# Designing a minibinder for a peptidase M15A C-terminal domain-containing protein

The target is a peptidase M15A C-terminal domain-containing protein from a marine sediment metagenome.

Target sequence: MTYLEFCLAIRELQMSARFSVTSWWRSPERNKKVGGVGNSWHLCGRGLDVIPDTDEDRAEILRLAPILDLEVINEGDHLHLEPKK

Starting binder sequence: SSIKEDLERIMEAYMESGDFEGLFDAVEDILKELIGKKGGSSSLQDAYKAIKVLKEIFKELEDDDDDDDDDDSNKMFEISLGLISVILVIIKDQ

Every structure and binding effect described here is computed, and none has been measured.

## The target's hydrophobic patch and N-terminus

Introduced into the starting binder, our first template, p.Phe77Glu gives a predicted affinity that is severely compromised. Phe77, on the binder's fourth helix, rests against target Ile10, Val21, Trp24 and Leu48, whereas the Glu77 candidate cannot be placed reliably on the target. Burying a carboxylate among nonpolar side chains costs it its water with little in return, which probably explains the loss.

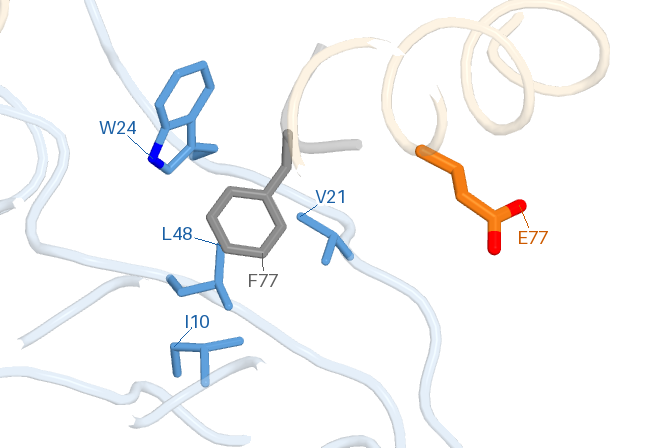
Close-up of p.Phe77Glu, overlaid on the earlier design's pose, with the old side chain gray, the new one orange, and target Ile10, Val21, Trp24 and Leu48 blue. In every panel, a dashed line is a polar contact in that particular model; a bond that most other predictions lack is treated as absent in the text.

The candidate p.Glu12Asp yields a predicted affinity gain and becomes the template. On the binder's first helix, Glu12 hydrogen-bonds to the target's Tyr3 backbone and forms a salt bridge with its Arg46. Asp12 keeps both and also meets target Thr2, as does binder Glu8, although binder Met15 loses a backbone hydrogen bond to target Trp25. The shorter acid may let the helix settle more snugly against the target's N-terminus.

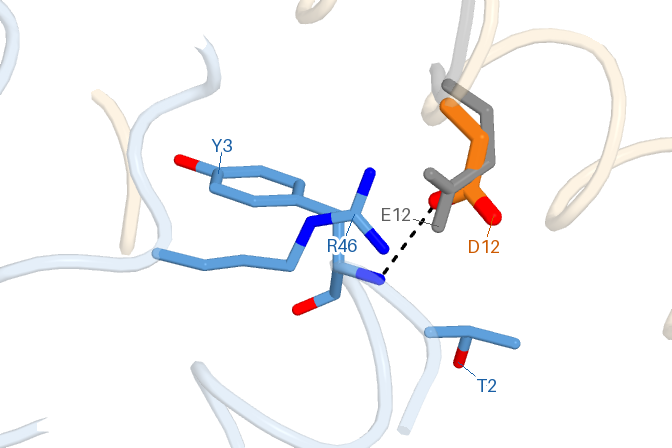
The p.Glu12Asp substitution beside target Thr2, Tyr3 and Arg46.

## The tryptophan loop and the helix around target Cys7

Computed against the template, p.Gly18Ser/p.Ser80Asn is strongly negative for binding. Loop residue Gly18 only grazes target Trp25, while Ser18 hydrogen-bonds to it and to the backbones of target Arg26 and Leu43. Asn80, on the fourth helix, keeps the serine's contacts with target Tyr3 and Trp24. Elsewhere, binder Asp68, Ser73 and Met76 lose their hold on target Arg30, Ser23 and Trp24, respectively. The new bonds may come at the cost of the surrounding fit.

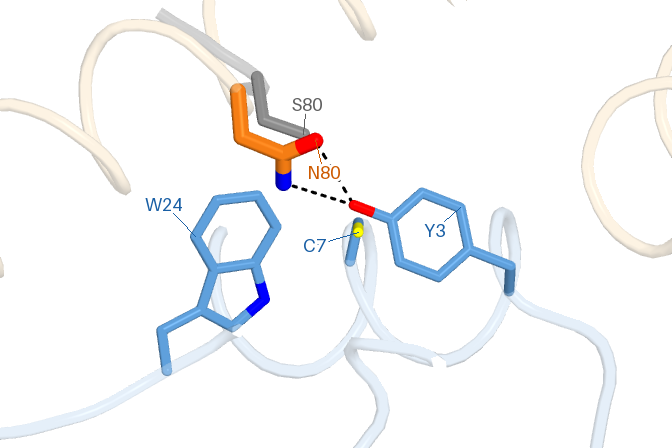
The p.Ser80Asn substitution with target Tyr3, Cys7 and Trp24.

With p.Phe77Leu/p.Leu81Gln/p.Ile91Met, predicted affinity is badly compromised. Of the target patch that Phe77 covers, Leu77 reaches only Leu48. Further along the fourth helix, Gln81 trades leucine's contact with target Cys7 for a backbone hydrogen bond to target Arg11, and Met91 lies more fully against target Leu4. Lost nonpolar packing is a plausible cause, though the substitutions cannot be judged separately.

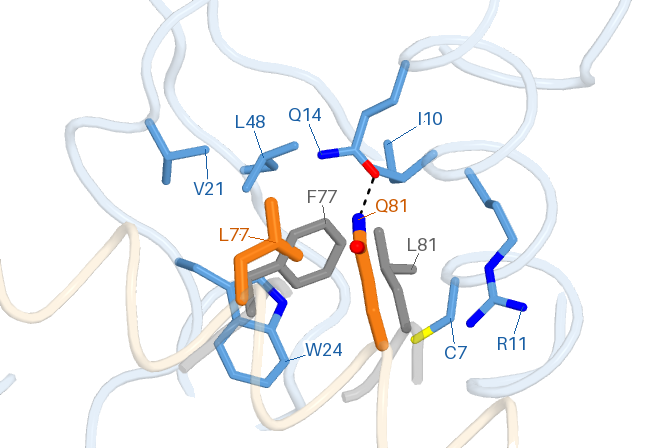
The p.Phe77Leu/p.Leu81Gln substitutions among target Cys7, Ile10, Arg11, Gln14, Val21, Trp24 and Leu48.

The candidate p.Asp70Pro/p.Leu81Met comes out at predicted affinity parity, so the template stays. Pro70 touches target Thr22 just as Asp70 does. Met81 retains target Cys7 and adds packing and a backbone hydrogen bond with target Arg11, but binder Ser80 and Ile84 let go of target Tyr3. These gains and losses may cancel.

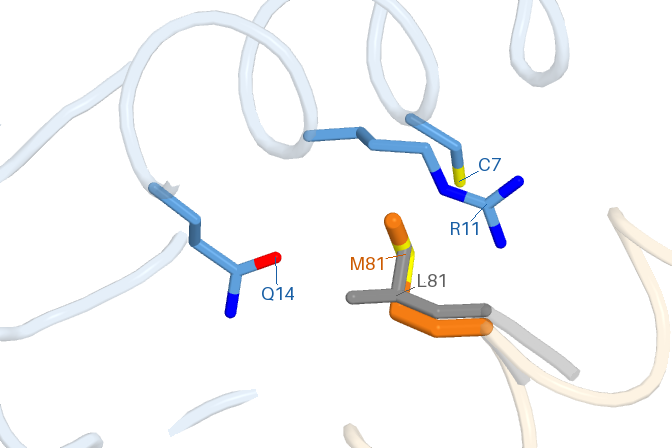
The p.Leu81Met substitution near target Cys7, Arg11 and Gln14.

## The target strand from Ser20 to Ser23 and its surroundings

Set against the template, p.Lys4Arg/p.Asp70Pro/p.Ser73Gln computes as positive for binding, and all three substitutions are carried forward. Arg4, on the first helix, leans on target Leu4, which lysine only brushes, and Pro70 stays against target Thr22. Where Ser73 meets only target Ser23, the longer Gln73 spans Thr22 and Ser23 and hydrogen-bonds to the target's Trp24 backbone. Binder Phe58 also gains contact with that tryptophan. Glutamine's reach is an appealing explanation, but no candidate tests it alone.

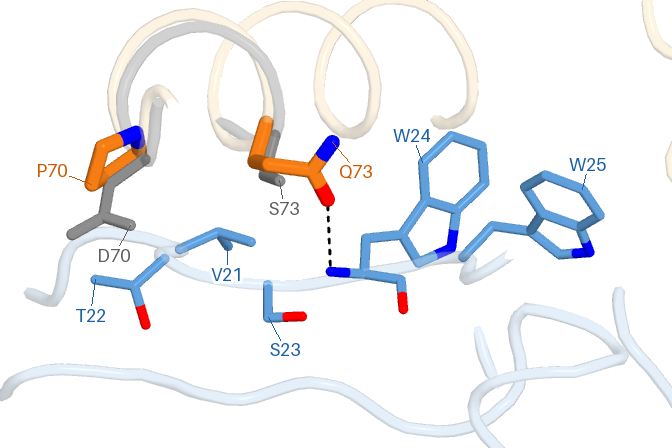
The p.Asp70Pro/p.Ser73Gln substitutions along target Val21, Thr22, Ser23, Trp24 and Trp25.

Introducing p.Asp67Phe/p.Asn74Ile/p.Phe77Leu greatly reduces predicted affinity. Binder position 67 makes no lasting contact with either side chain. Asn74, on the fourth helix, lies against target Val21 and hydrogen-bonds to its backbone, a bond that isoleucine's side chain cannot make. Leu77 holds target Trp24 and Leu48 but misses Ile10 and Val21. The loss may reflect a looser grip on both strand and patch.

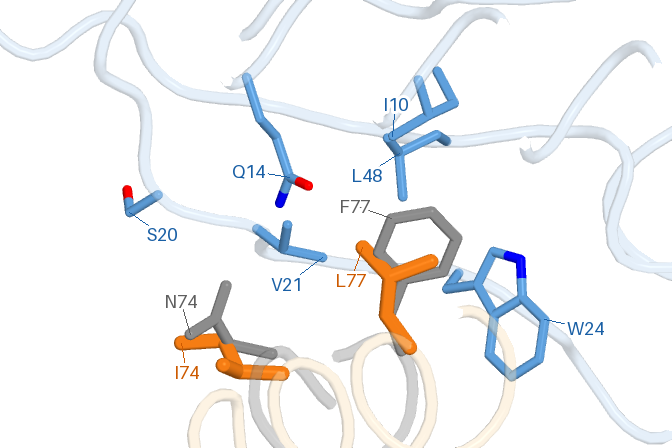
The p.Asn74Ile/p.Phe77Leu substitutions with target Ile10, Gln14, Ser20, Val21, Trp24 and Leu48.

For p.Asp12Thr/p.Phe77Asp/p.Leu88Glu, the prediction is a large affinity loss. No dependable binding arrangement emerges, so only the old contacts can guide us. Thr12 removes the charge that pairs with target Arg46, Asp77 brings an acid to the hydrophobic patch, and Glu88 replaces a leucine that skims target Leu8 and Arg11. Given the result with p.Phe77Glu, Asp77 alone could be enough.

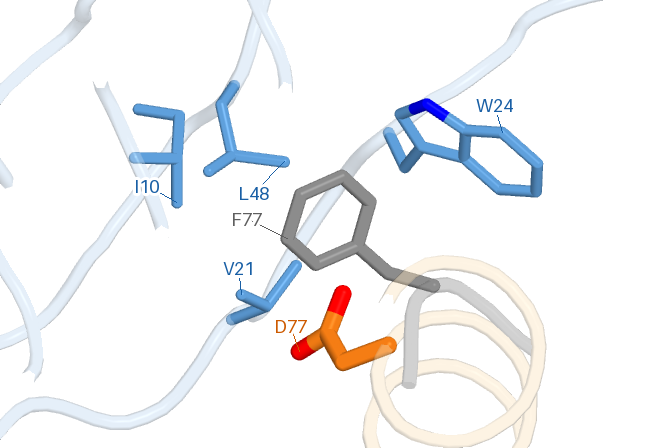
The p.Phe77Asp substitution, overlaid on the earlier design's pose, with target Ile10, Val21, Trp24 and Leu48.

Relative to the template, p.Glu8Met/p.Asp12Glu/p.Phe77Leu is computed to be strongly negative for binding. Again the binder's placement is uncertain. Met8 gives up the carboxylate that hydrogen-bonds to target Thr2, Glu12 reverses the earlier gain, and Leu77 offers the patch less surface. Every candidate with Leu77 fares badly, which casts suspicion on it, although it never appears alone.

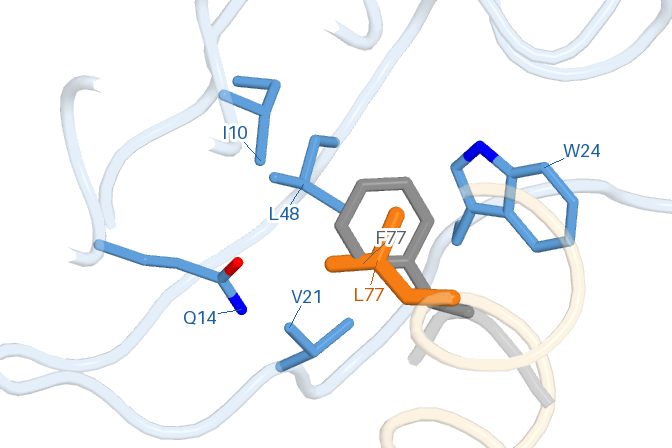
The p.Phe77Leu substitution near target Ile10, Gln14, Val21, Trp24 and Leu48.

In the binder, p.Phe58Tyr/p.Pro70His/p.Gln73Leu gives a compromised predicted affinity. Tyr58, on the third helix, loses phenylalanine's contact with target Trp24, while His70 still meets target Thr22. Leu73 only skirts the strand and cannot replace glutamine's hydrogen bond to the target's Trp24 backbone. As at position 74, exposed backbone seems to suit a polar partner.

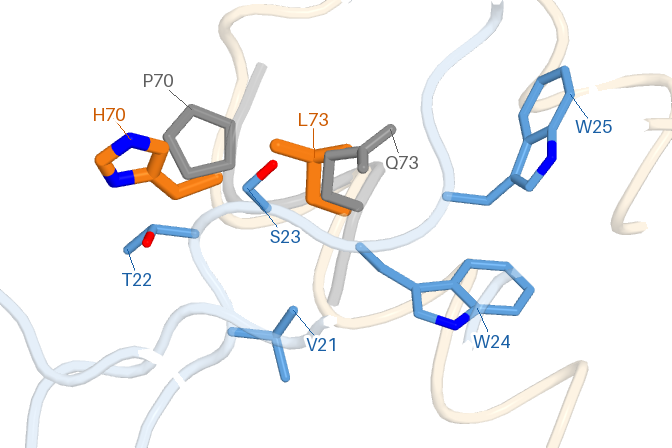
The p.Pro70His/p.Gln73Leu substitutions beside target Val21, Thr22, Ser23, Trp24 and Trp25.

## Around target Trp24 and Trp25

On the present template, p.Gly18Ser/p.Ser80Asn yields a predicted affinity loss. Ser18 again bonds to target Trp25 and the Arg26 and Leu43 backbones, and Asn80 preserves the serine's contacts. However, binder Met15 and Phe58 shift from target Trp24 to Trp25, and the salt bridge from binder Asp68 to target Arg30 disappears again. Extra hydrogen bonds apparently do not pay for this rearrangement, whichever substitution causes it.

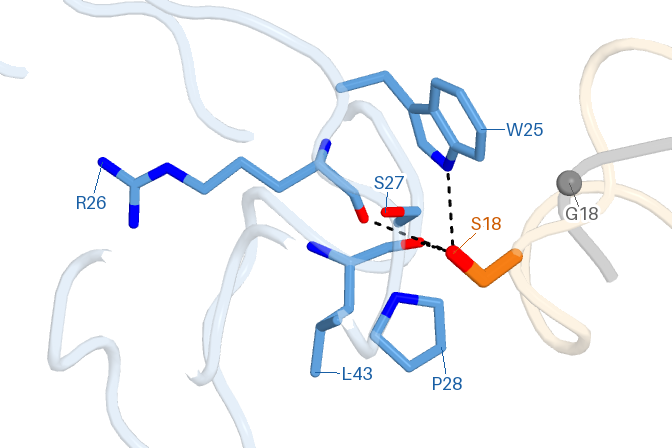
The p.Gly18Ser substitution with target Trp25, Arg26, Ser27, Pro28 and Leu43.

Computed against the template, p.Asp12Phe/p.Phe20Val is sharply negative for binding. Phe12 keeps none of the aspartate's contacts with target Thr2, Tyr3 and Arg46. On the second helix, Phe20 touches both target Trp24 and Trp25, but the smaller Val20 reaches only Trp25. Either the lost polar anchor or the lost aromatic surface could be responsible.

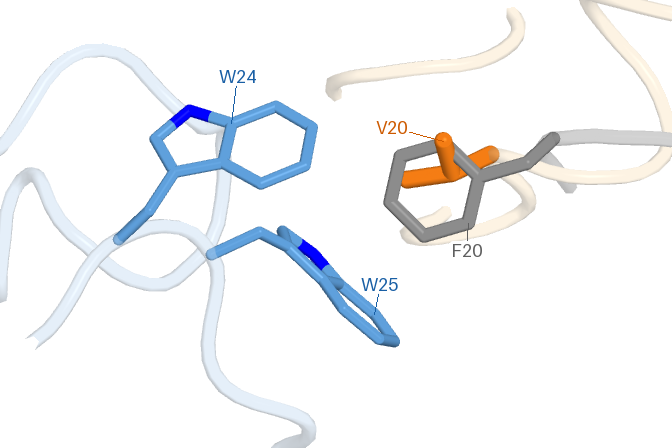
The p.Phe20Val substitution next to target Trp24 and Trp25.

Introduced together, p.Gln73Glu/p.Asn74Leu leave predicted affinity heavily compromised. Glu73 keeps glutamine's contacts and adds a salt bridge with target Arg30. Leu74 still touches target Val21 but forfeits the hydrogen bond to its backbone, and binder Phe58, Pro70 and Glu78 lose target Trp24, Thr22 and Gln14, respectively. Both candidates with a nonpolar residue at 74 fare badly, suggesting that the asparagine matters, though Glu73 may share the blame.

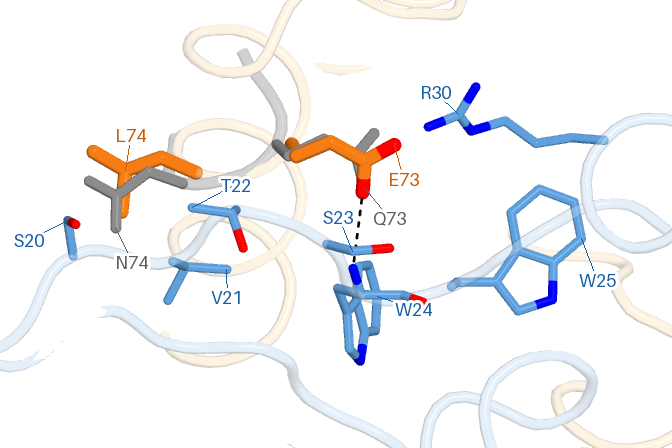
The p.Gln73Glu/p.Asn74Leu substitutions with target Ser20, Val21, Thr22, Ser23, Trp24, Trp25 and Arg30.

## The face of the target's first helix

The single substitution p.Leu81Met produces a predicted affinity loss. Leu81 already contacts target Cys7 and Arg11 in this template, and Met81 adds a backbone hydrogen bond to Arg11. Despite some gains elsewhere, binder Ser80 and Ile84 again release target Tyr3, and binder Phe58 leaves target Trp24. The longer methionine may nudge the fourth helix away from Tyr3.

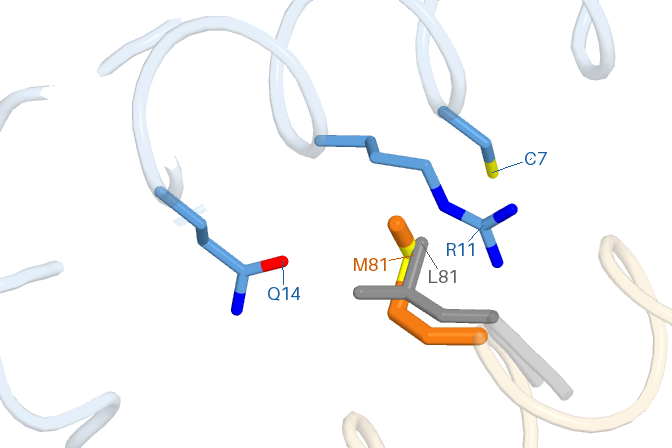
The p.Leu81Met substitution beside target Cys7, Arg11 and Gln14.

Compared with the template, p.Glu16Gly/p.Leu81Met/p.Leu88Val computes as flat for binding and is not adopted. Gly16 removes the first helix's salt bridge from Glu16 to target Arg46, and Val88, like leucine, makes only glancing contact. Met81 repeats its bond to target Arg11, with the same losses at target Tyr3. Its accompanying substitutions seem to offset its cost, but the contacts do not clearly show how.

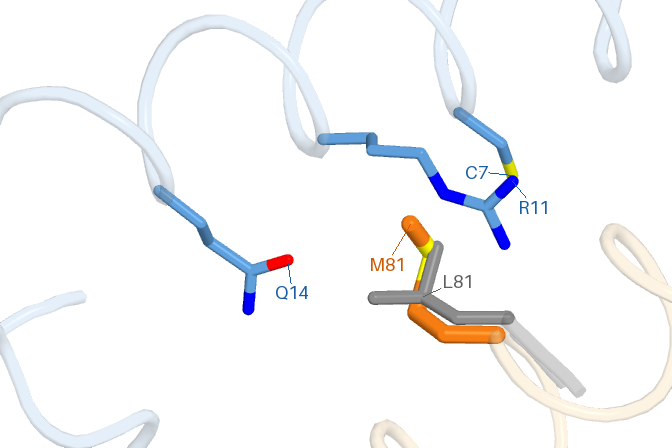
The p.Leu81Met substitution in this candidate, with target Cys7, Arg11 and Gln14.

Introduced into the binder, p.Met11Leu/p.Tyr48Leu gives a predicted affinity that is improved, and this candidate becomes the template. Leu11, on the first helix, sits against target Tyr3 and Leu4 just as methionine does. Binder position 48, on the third helix, stays out of sustained contact with either side chain. The contacts do not explain the gain, though leucine's lower flexibility or better packing within the binder might.

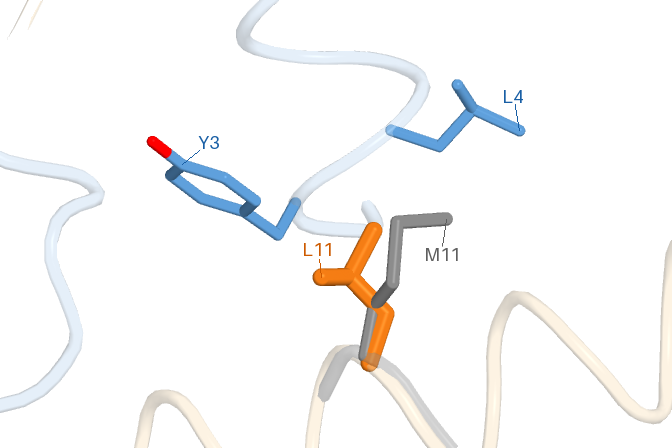
The p.Met11Leu substitution against target Tyr3 and Leu4.

## The whole interface

The best design overall carries p.Lys4Arg/p.Met11Leu/p.Glu12Asp/p.Tyr48Leu/p.Asp70Pro/p.Ser73Gln. Its predicted binding is far better than the starting binder's, and its interface is modelled with confidence.

Final binder sequence: SSIREDLERILDAYMESGDFEGLFDAVEDILKELIGKKGGSSSLQDALKAIKVLKEIFKELEDDDDDDDPDDQNKMFEISLGLISVILVIIKDQ

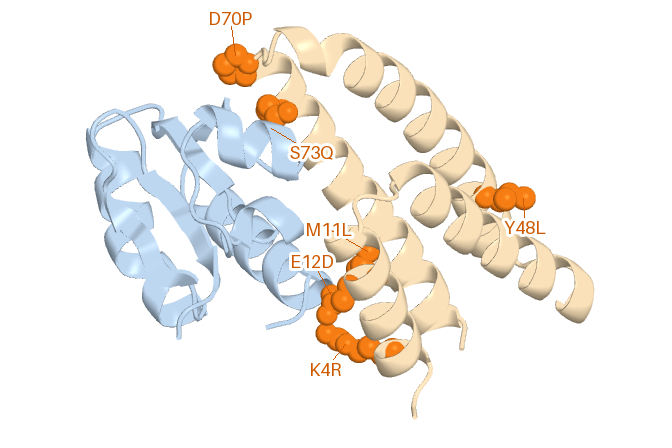
The final complex, with the target pale blue, the binder pale orange and side chains that differ from the start shown as orange spheres.

The predictions favor a large aromatic residue at binder position 77, covering target Ile10, Val21, Trp24 and Leu48. Binder Met15, Phe20, Phe58 and Met76 add nonpolar cover around target Trp24, while binder Leu11, Leu81 and Ile84 line the target's first helix. At the edges, the predictions favor polar side chains of suitable length: binder Asp12 for the target's Tyr3 backbone and Arg46, and the amides of binder Gln73 and Asn74 for the target's Trp24 and Val21 backbones.

They disfavor an acid at binder position 77 and, on evidence from combined substitutions, smaller side chains at 20 or 77, nonpolar ones at 12, 73 or 74, and Ser18 paired with Asn80. Methionine at 81 brings no predicted benefit. Above all, they favor keeping the existing fit around target Tyr3 and Trp24 over adding a hydrogen bond or salt bridge at its expense.